# Shaping a minibinder against a bacterial monooxygenase

Target, an antibiotic biosynthesis monooxygenase from the Terrabacteria group (possibly one domain of it): MYTVMNRIEVTEGMAEGFEKGFSASMNATLPGVPGLLRSTLLRPAKPGQPYVSVMEFTDEDAFRAWMGSESFRAAHKGAAENPTTGASVVETFDTVTEIAG

Starting binder, 76 residues: SKEEEEKRLLQIRALDLAELIYEHGSKEAGEELLKVIKTGKAKKKDIEKIRKKYEPKLKPFSQILNYIIIFVEFMQ

Here is the predicted structure of the unmutated complex.
């Protein structure tokens, strides 16, 4: 499993608009993406922490395919038209251990 | 070849993202990104230099810039 995390700084006062817009984009562009197992948007539990978008793909090839897709293009076009965020960091991971509860 | 076709697709997607920066962020930054990406030899440091040169205008486009970096690294 290949995990992509975007740690996103959201400008103070823009959290509600960011959550609505980001969630709407997820719902519009992500259902049916091949190899996408789960996508979540995490609200920080403490002040000063970023939002985190977590995407879990079957493998890196599925992530590469998504990045080349219209789903990816549409999501980022929409974000560019109405920016609500500051700095962000993207990190990618291979799963070493997984325990299902 | 399949590898050459993948590299061209990755380059096209990186150019698409740079065009978004041109249109919605900074025309100057977008032009520099397009120029560097079109060489087919851009590296992470080339993109970071442009990010730094045009900060803070590009801060809201950090996710887009991060994906441009991933694209250029996949092209290596």
């Amino acid at each position: 499993m290949y995990t992509v995390m975007n740690r996103i700084e959201v400008t103070e006062g823009m959290a509600e608009g960011f959550e609505k817009g980001f969630s709407a984009s997820m719902n519009a562009t992500l259902p049916g993406v091949p190899g996408l197992l789960r996508s979540t948007l995490l609200r920080p539990a403490k002040p000063g922490q970023p939002y985190v978008s977590v995407m879990e793909f079957t493998d890196e090839d599925a992530f590469r395919a998504w990045m080349g897709s219209e789903s990816f293009r549409a999501a980022h076009k929409g974000a560019a038209e109405n920016p609500t965020t500051g700095a962000s960091v993207v990190e990618t991971f291979d799963t070493v251990t997984e325990i299902a509860g | 070849s399949k590898e050459e076709e993948e590299k061209r697709l990755l380059q096209i997607r990186a150019l698409d993202l740079a065009e978004l920066i041109y249109e919605h962020g900074s025309k100057e930054a977008g032009e520099e990104l397009l120029k560097v990406i079109k060489t087919g030899k851009a590296k992470k440091k080339d993109i970071e230099k442009i990010r730094k040169k045009y900060e803070p205008k590009l801060k809201p486009f950090s996710q887009i810039l991060n994906y441009i970096i991933i694209f250029v690294e996949f092209m290596q």

The site combines a helical stretch of the target, from E60 to E81, with the following loop and strand residues such as N6, S88 and V90. The binder meets it with helix 1, helix 4 and the loop leading into helix 4. All structures and binding effects here are model predictions, and experiments could show otherwise.

Every mutation is in the binder, and each step starts from the best design so far.

## Helix contacts with the target's helices and strands

Step 1. In helix 4, Q63 touches target I8 and bonds through its backbone to S88. Y67 hydrogen-bonds to target N6 amid F63, W66, M67, F72 and H76. What do Q63→M and Y67→W do together?

Result: Predicted binding is sharply reduced. Methionine loses the backbone bond. Tryptophan trades the bond to target N6 for one to H76, while neighboring binder residues lose contacts, so its bulk may displace the helix.

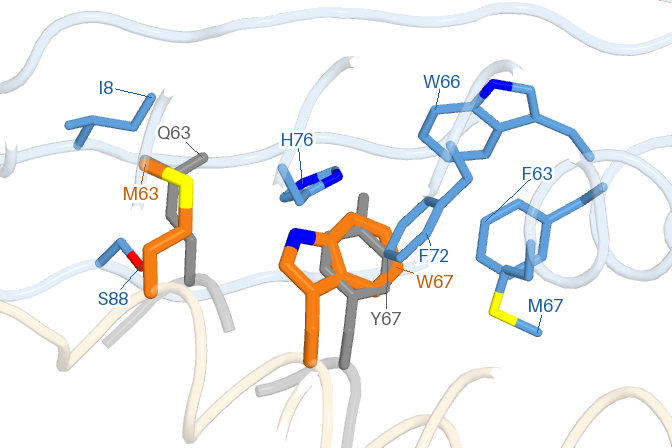
Y67→W and Q63→M near target I8, F63, W66, F72 and H76, with old side chains gray, new ones orange and target residues blue. These views use one predicted model apiece and draw its polar contacts as dashes; the text goes by what most predictions agree on, which may be fewer bonds.

Step 2. L20, in helix 1, rests against target H76, K77 and A80. How does L20→F fare?

Result: It underperforms badly in silico. The ring contacts target A80 and E81 instead, and binder L17 loses target F72. Phenylalanine is probably too large for this space.

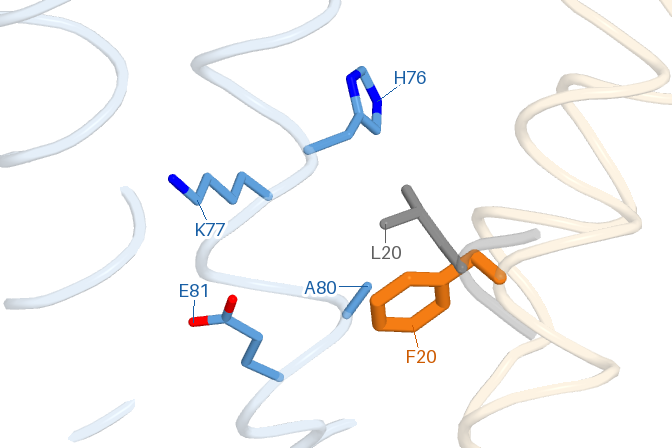
L20→F beside target H76, K77, A80 and E81.

Step 3. What happens when Q63→G removes the side chain touching target I8?

Result: Predicted binding is unchanged. The backbone bond to target S88 survives, suggesting that the side chain adds little here.

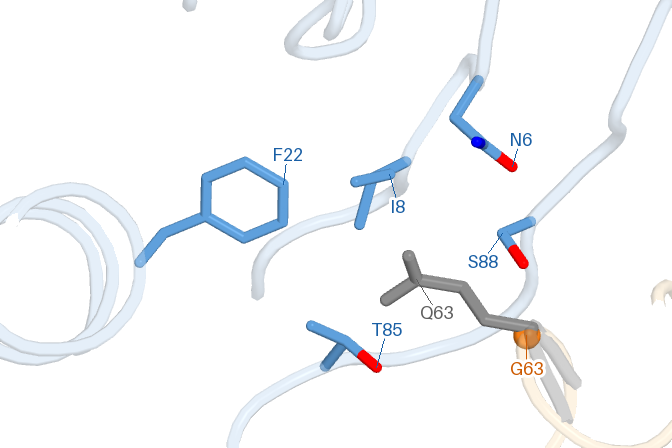
Q63→G near target N6, I8 and S88.

Step 4. S62, in helix 4, lies against target A87 and S88. What does S62→Y do?

Result: It is predicted to be harmless, without helping. Tyrosine touches the same residues, so there seems to be spare room.

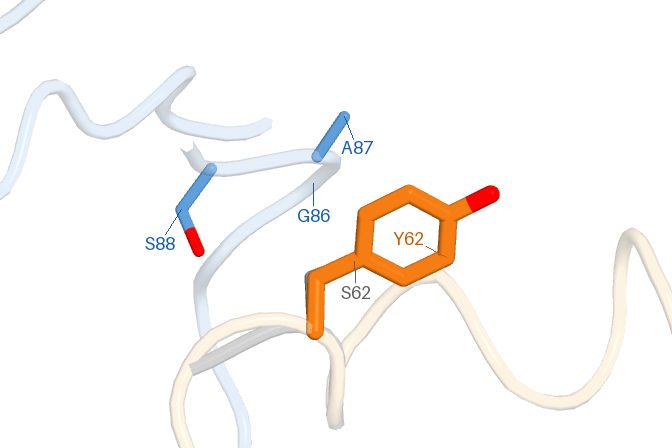
S62→Y beside target G86, A87 and S88.

Step 5. N66, in helix 4, hydrogen-bonds to target S88 and touches V90, while Y67 occupies the aromatic-rich patch. What about N66→D with Y67→W?

Result: The pair strongly underperforms in silico. Aspartate only grazes target S88 and V89, and tryptophan again bonds to H76 instead of N6. The tryptophan, shared with step 1, is the likelier cause.

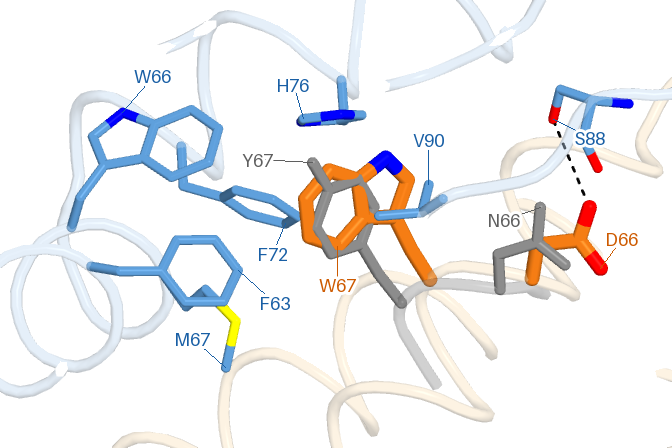
Y67→W and N66→D near target F63, W66, H76, S88 and V90.

## The binder's loop and helix 4

Step 6. Loop residue K59 touches target G86 and A87, and F74 in helix 4 touches target F63, R64 and M67. How do K59→F and F74→Y fare?

Result: Predicted binding is improved, and both mutations enter the best design so far. F59 keeps lysine's partners, while Y74 gains a hydrogen bond to target E60. A hydroxyl suits that carboxylate, though this step cannot divide the credit.

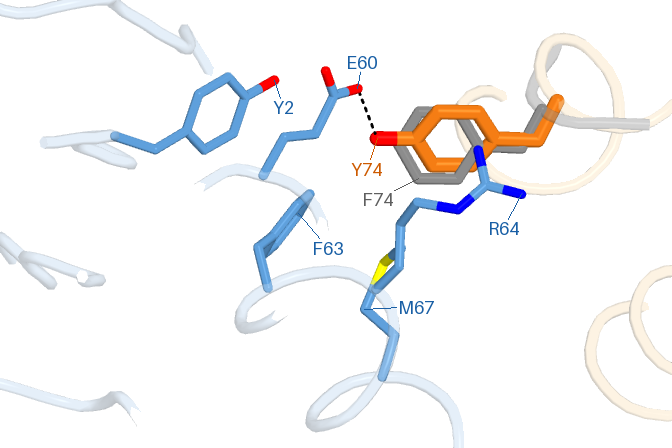
F74→Y beside target E60, F63, R64 and M67.

Step 7. Loop residue P60 touches target P83, and Y67 lies among the target's aromatic rings. What follows from P60→G with Y67→L?

Result: The pair is predicted to be very harmful. The binder has no reliably modelled position, so contacts cannot explain the loss. A looser loop or an underfilled patch could contribute.

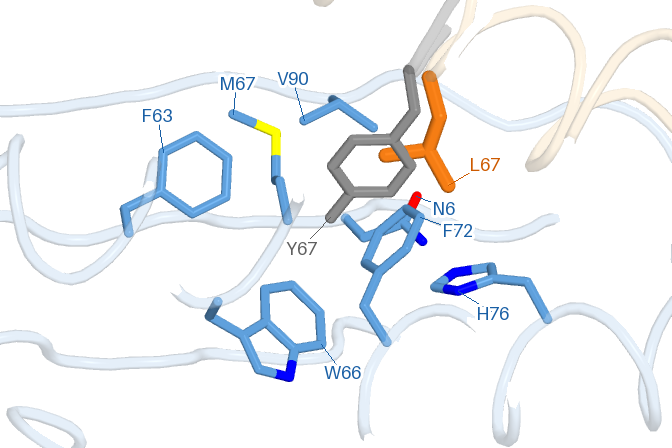
Y67→L with target N6, F63, W66, M67, F72 and H76.

Step 8. R13, in helix 1, bonds to the target's G68 backbone near the like-charged R73, and N66 bonds to target S88. What do R13→K and N66→L do?

Result: Predicted binding is greatly reduced. Lysine keeps the backbone bond, whereas leucine touches target S88, V89 and V90 without hydrogen bonding. Losing a polar link to the strand may be responsible, but neither mutation is isolated.

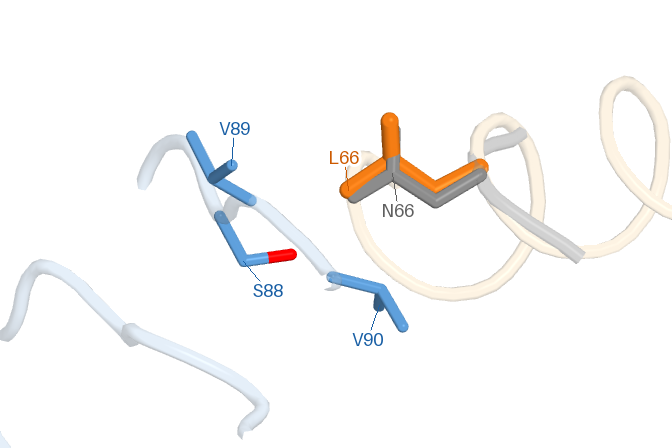
N66→L beside target S88, V89 and V90.

Step 9. Y74 bonds to target E60 and touches R64 and M67. What does the reversal Y74→F do?

Result: It underperforms in silico. The ring still meets target R64 and M67 but loses E60. This isolates the hydroxyl and suggests that it contributed in step 6.

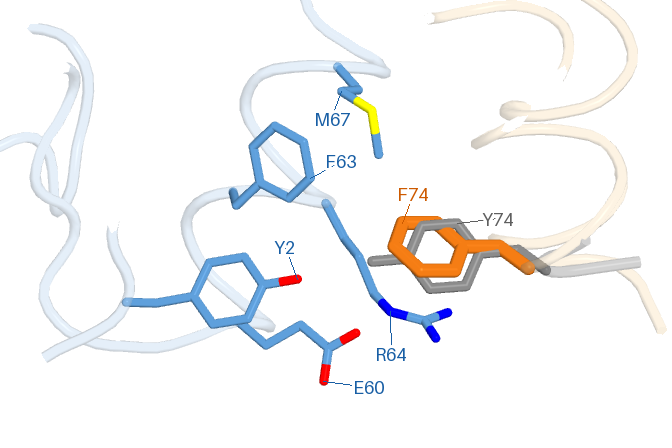
Y74→F beside target E60, R64 and M67.

Step 10. S62 touches target A87 and S88, and Y74 bonds to target E60. How do S62→T and Y74→K fare?

Result: Predicted binding is steeply reduced. Threonine keeps serine's contacts. Lysine forms a salt bridge with target E60 but loses M67 and sits near the positive R64. Repulsion and the missing ring plausibly outweigh the bridge.

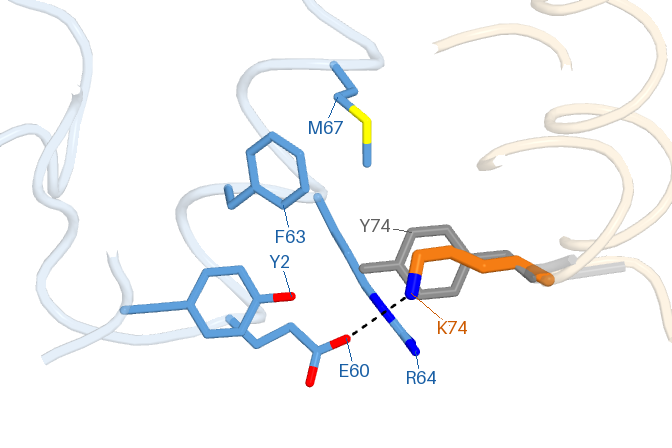
Y74→K beside target E60, R64 and M67.

Step 11. F59 lies against target G86 and A87. What does F59→M change?

Result: Predicted binding holds steady. Methionine makes the same contacts, so a ring appears unnecessary here.

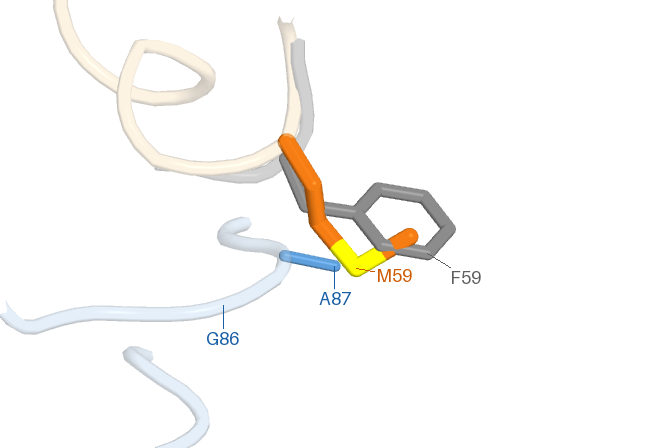
F59→M beside target G86 and A87.

## Along the target's helical face

Step 12. H24, in helix 1, touches target A80 and E81. What is the effect of H24→W?

Result: The mutation is predicted to be harmless. Tryptophan finds no new partners, and its extra bulk may simply face solvent.

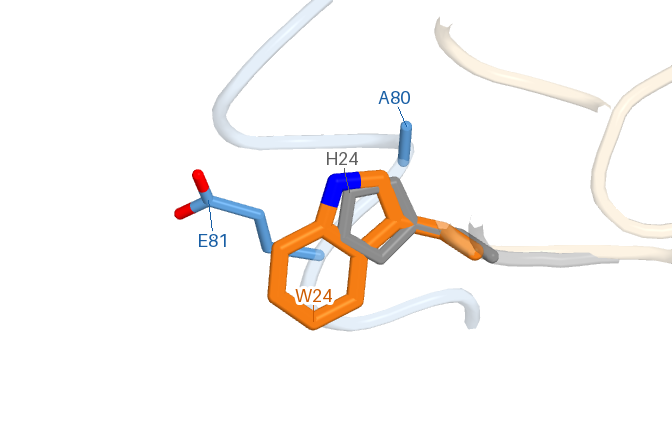
H24→W beside target A80 and E81.

Step 13. In helix 4, F71 touches target M67 and F72, and Y74 spans target E60, R64 and M67. What about F71→K with Y74→H?

Result: The design heavily underperforms in silico. Both new residues form hydrogen bonds, including histidine's to target E60, but both give up nonpolar contact with M67. Polar bonds seem a poor substitute for covering that methionine.

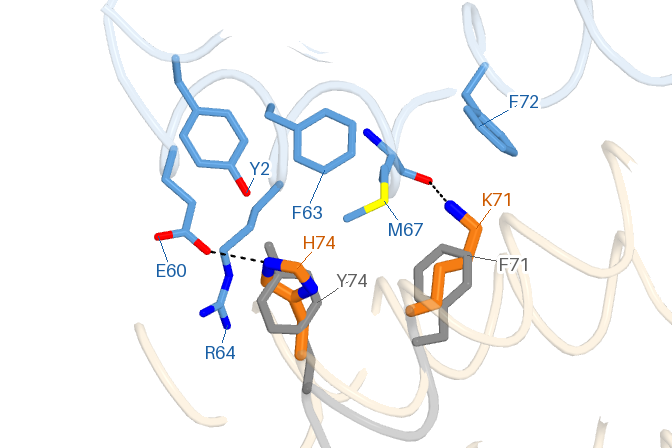
Y74→H and F71→K near target E60, R64, M67 and F72.

Step 14. In helix 1, L10 only brushes target R64, and L17 touches target F72. How do L10→N and L17→M fare?

Result: Predicted binding is about the same. Asparagine makes no lasting contact, while methionine keeps target F72 and adds H76, apparently filling leucine's role.

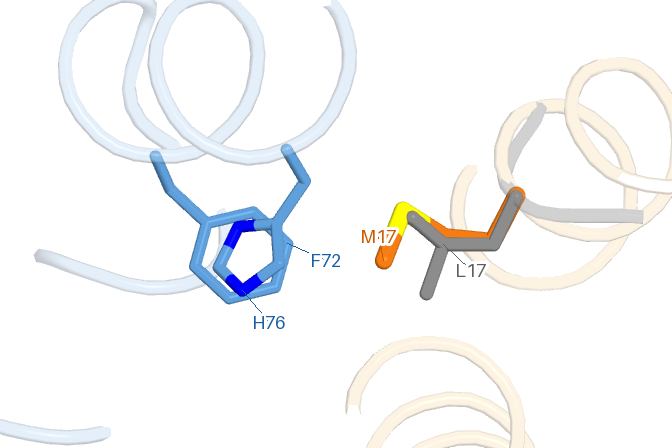
L17→M beside target F72 and H76.

Step 15. Loop residue F61 touches target A80 and P83, and Q63 touches target I8. What do F61→Y and Q63→A do?

Result: The pair is predicted to be neutral. Tyrosine keeps the ring contacts, and alanine, like glycine, preserves the backbone bond to target S88.

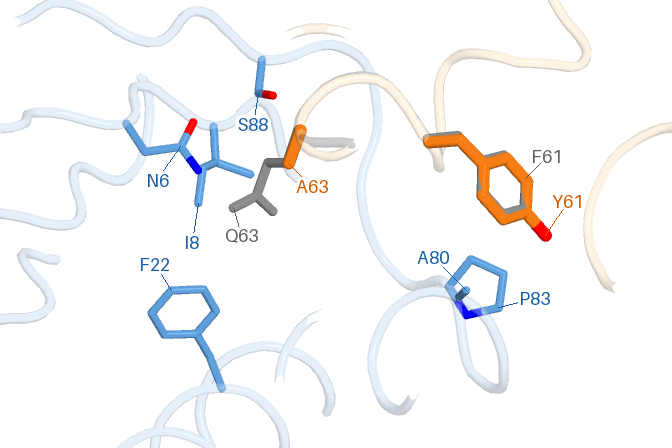
Q63→A and F61→Y near target I8, A80, P83 and S88.

Step 16. L20 contacts target H76, K77 and A80. What happens with its isomer, in L20→I?

Result: It is predicted to be very harmful. Isoleucine only skims those residues, and binder H24 and I64 lose contacts too. Alongside step 2, this suggests that leucine's shape matters as well as its hydrophobicity.

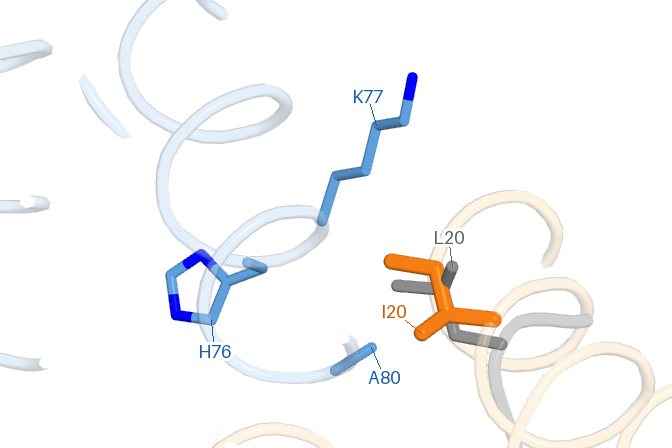
L20→I beside target H76, K77 and A80.

## Contacts with target R64, N6 and the S88 strand

Step 17. E6, in helix 1, forms a salt bridge with target R64, and Y67 bonds to target N6 from the aromatic-rich patch. What about E6→Q with Y67→N?

Result: Predicted binding is severely reduced. The salt bridge disappears, and asparagine bonds to target H76 but loses N6, F63 and W66. Either loss could matter.

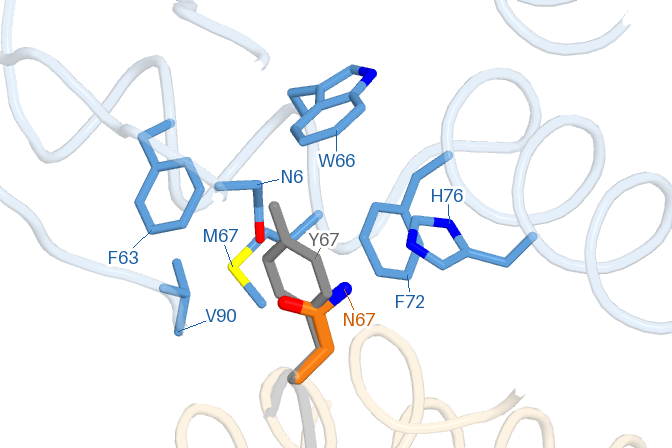
Y67→N among target N6, F63, W66, M67, F72 and H76.

Step 18. N66 bonds to target S88 and touches V90. What does N66→D do alone?

Result: It outperforms the best design so far in silico and is kept. Aspartate bonds to the target's V90 backbone, presumably accepting from its NH. Binder S62 now bonds to the target's S88 backbone, and binder Q63 to target N6, which binder Y67 releases. This rearranged network may explain the gain, and the outcome further implicates tryptophan in step 5.

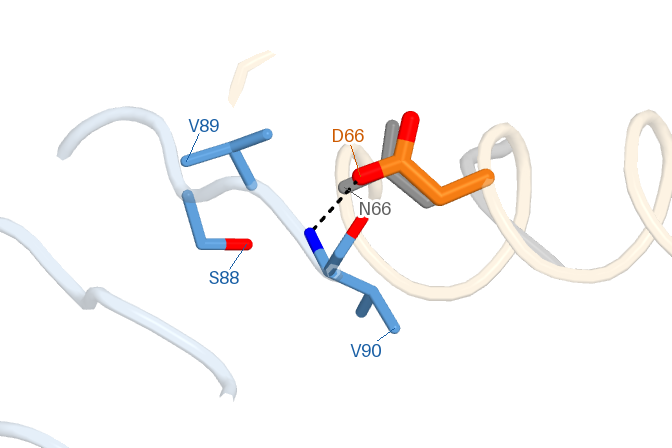
N66→D beside target S88, V89 and V90.

## What the target wants

The best design overall carries K59→F, N66→D and F74→Y, and it outperforms the start in silico with a confidently modelled interface.

Final binder: SKEEEEKRLLQIRALDLAELIYEHGSKEAGEELLKVIKTGKAKKKDIEKIRKKYEPKLFPFSQILDYIIIFVEYMQ

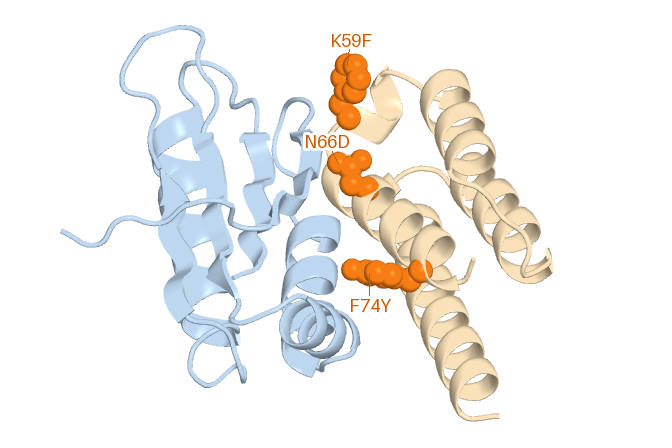
The final complex, with the target pale blue, the binder pale orange and side chains that differ from the start as orange spheres.

The predictions favor a closely fitted nonpolar core bordered by hydrogen bonds. At binder position 20, they favor leucine over phenylalanine or isoleucine against target H76, K77 and A80. At 67, they favor tyrosine among the target's aromatic rings, though every replacement came with another mutation. Its bond to target N6 appears dispensable.

At binder position 74, tyrosine is favored, reaching target E60 while covering M67 alongside binder F71. At 66, aspartate is favored against the target's V90 backbone. Binder positions 10, 17, 24, 59, 61, 62 and 63 look more forgiving, although the backbone bond from 63 to target S88 seems worth preserving.

The predictions argue against resizing the core side chains, placing positive charge beside target R64, or exchanging nonpolar contact with target M67 for polar bonds.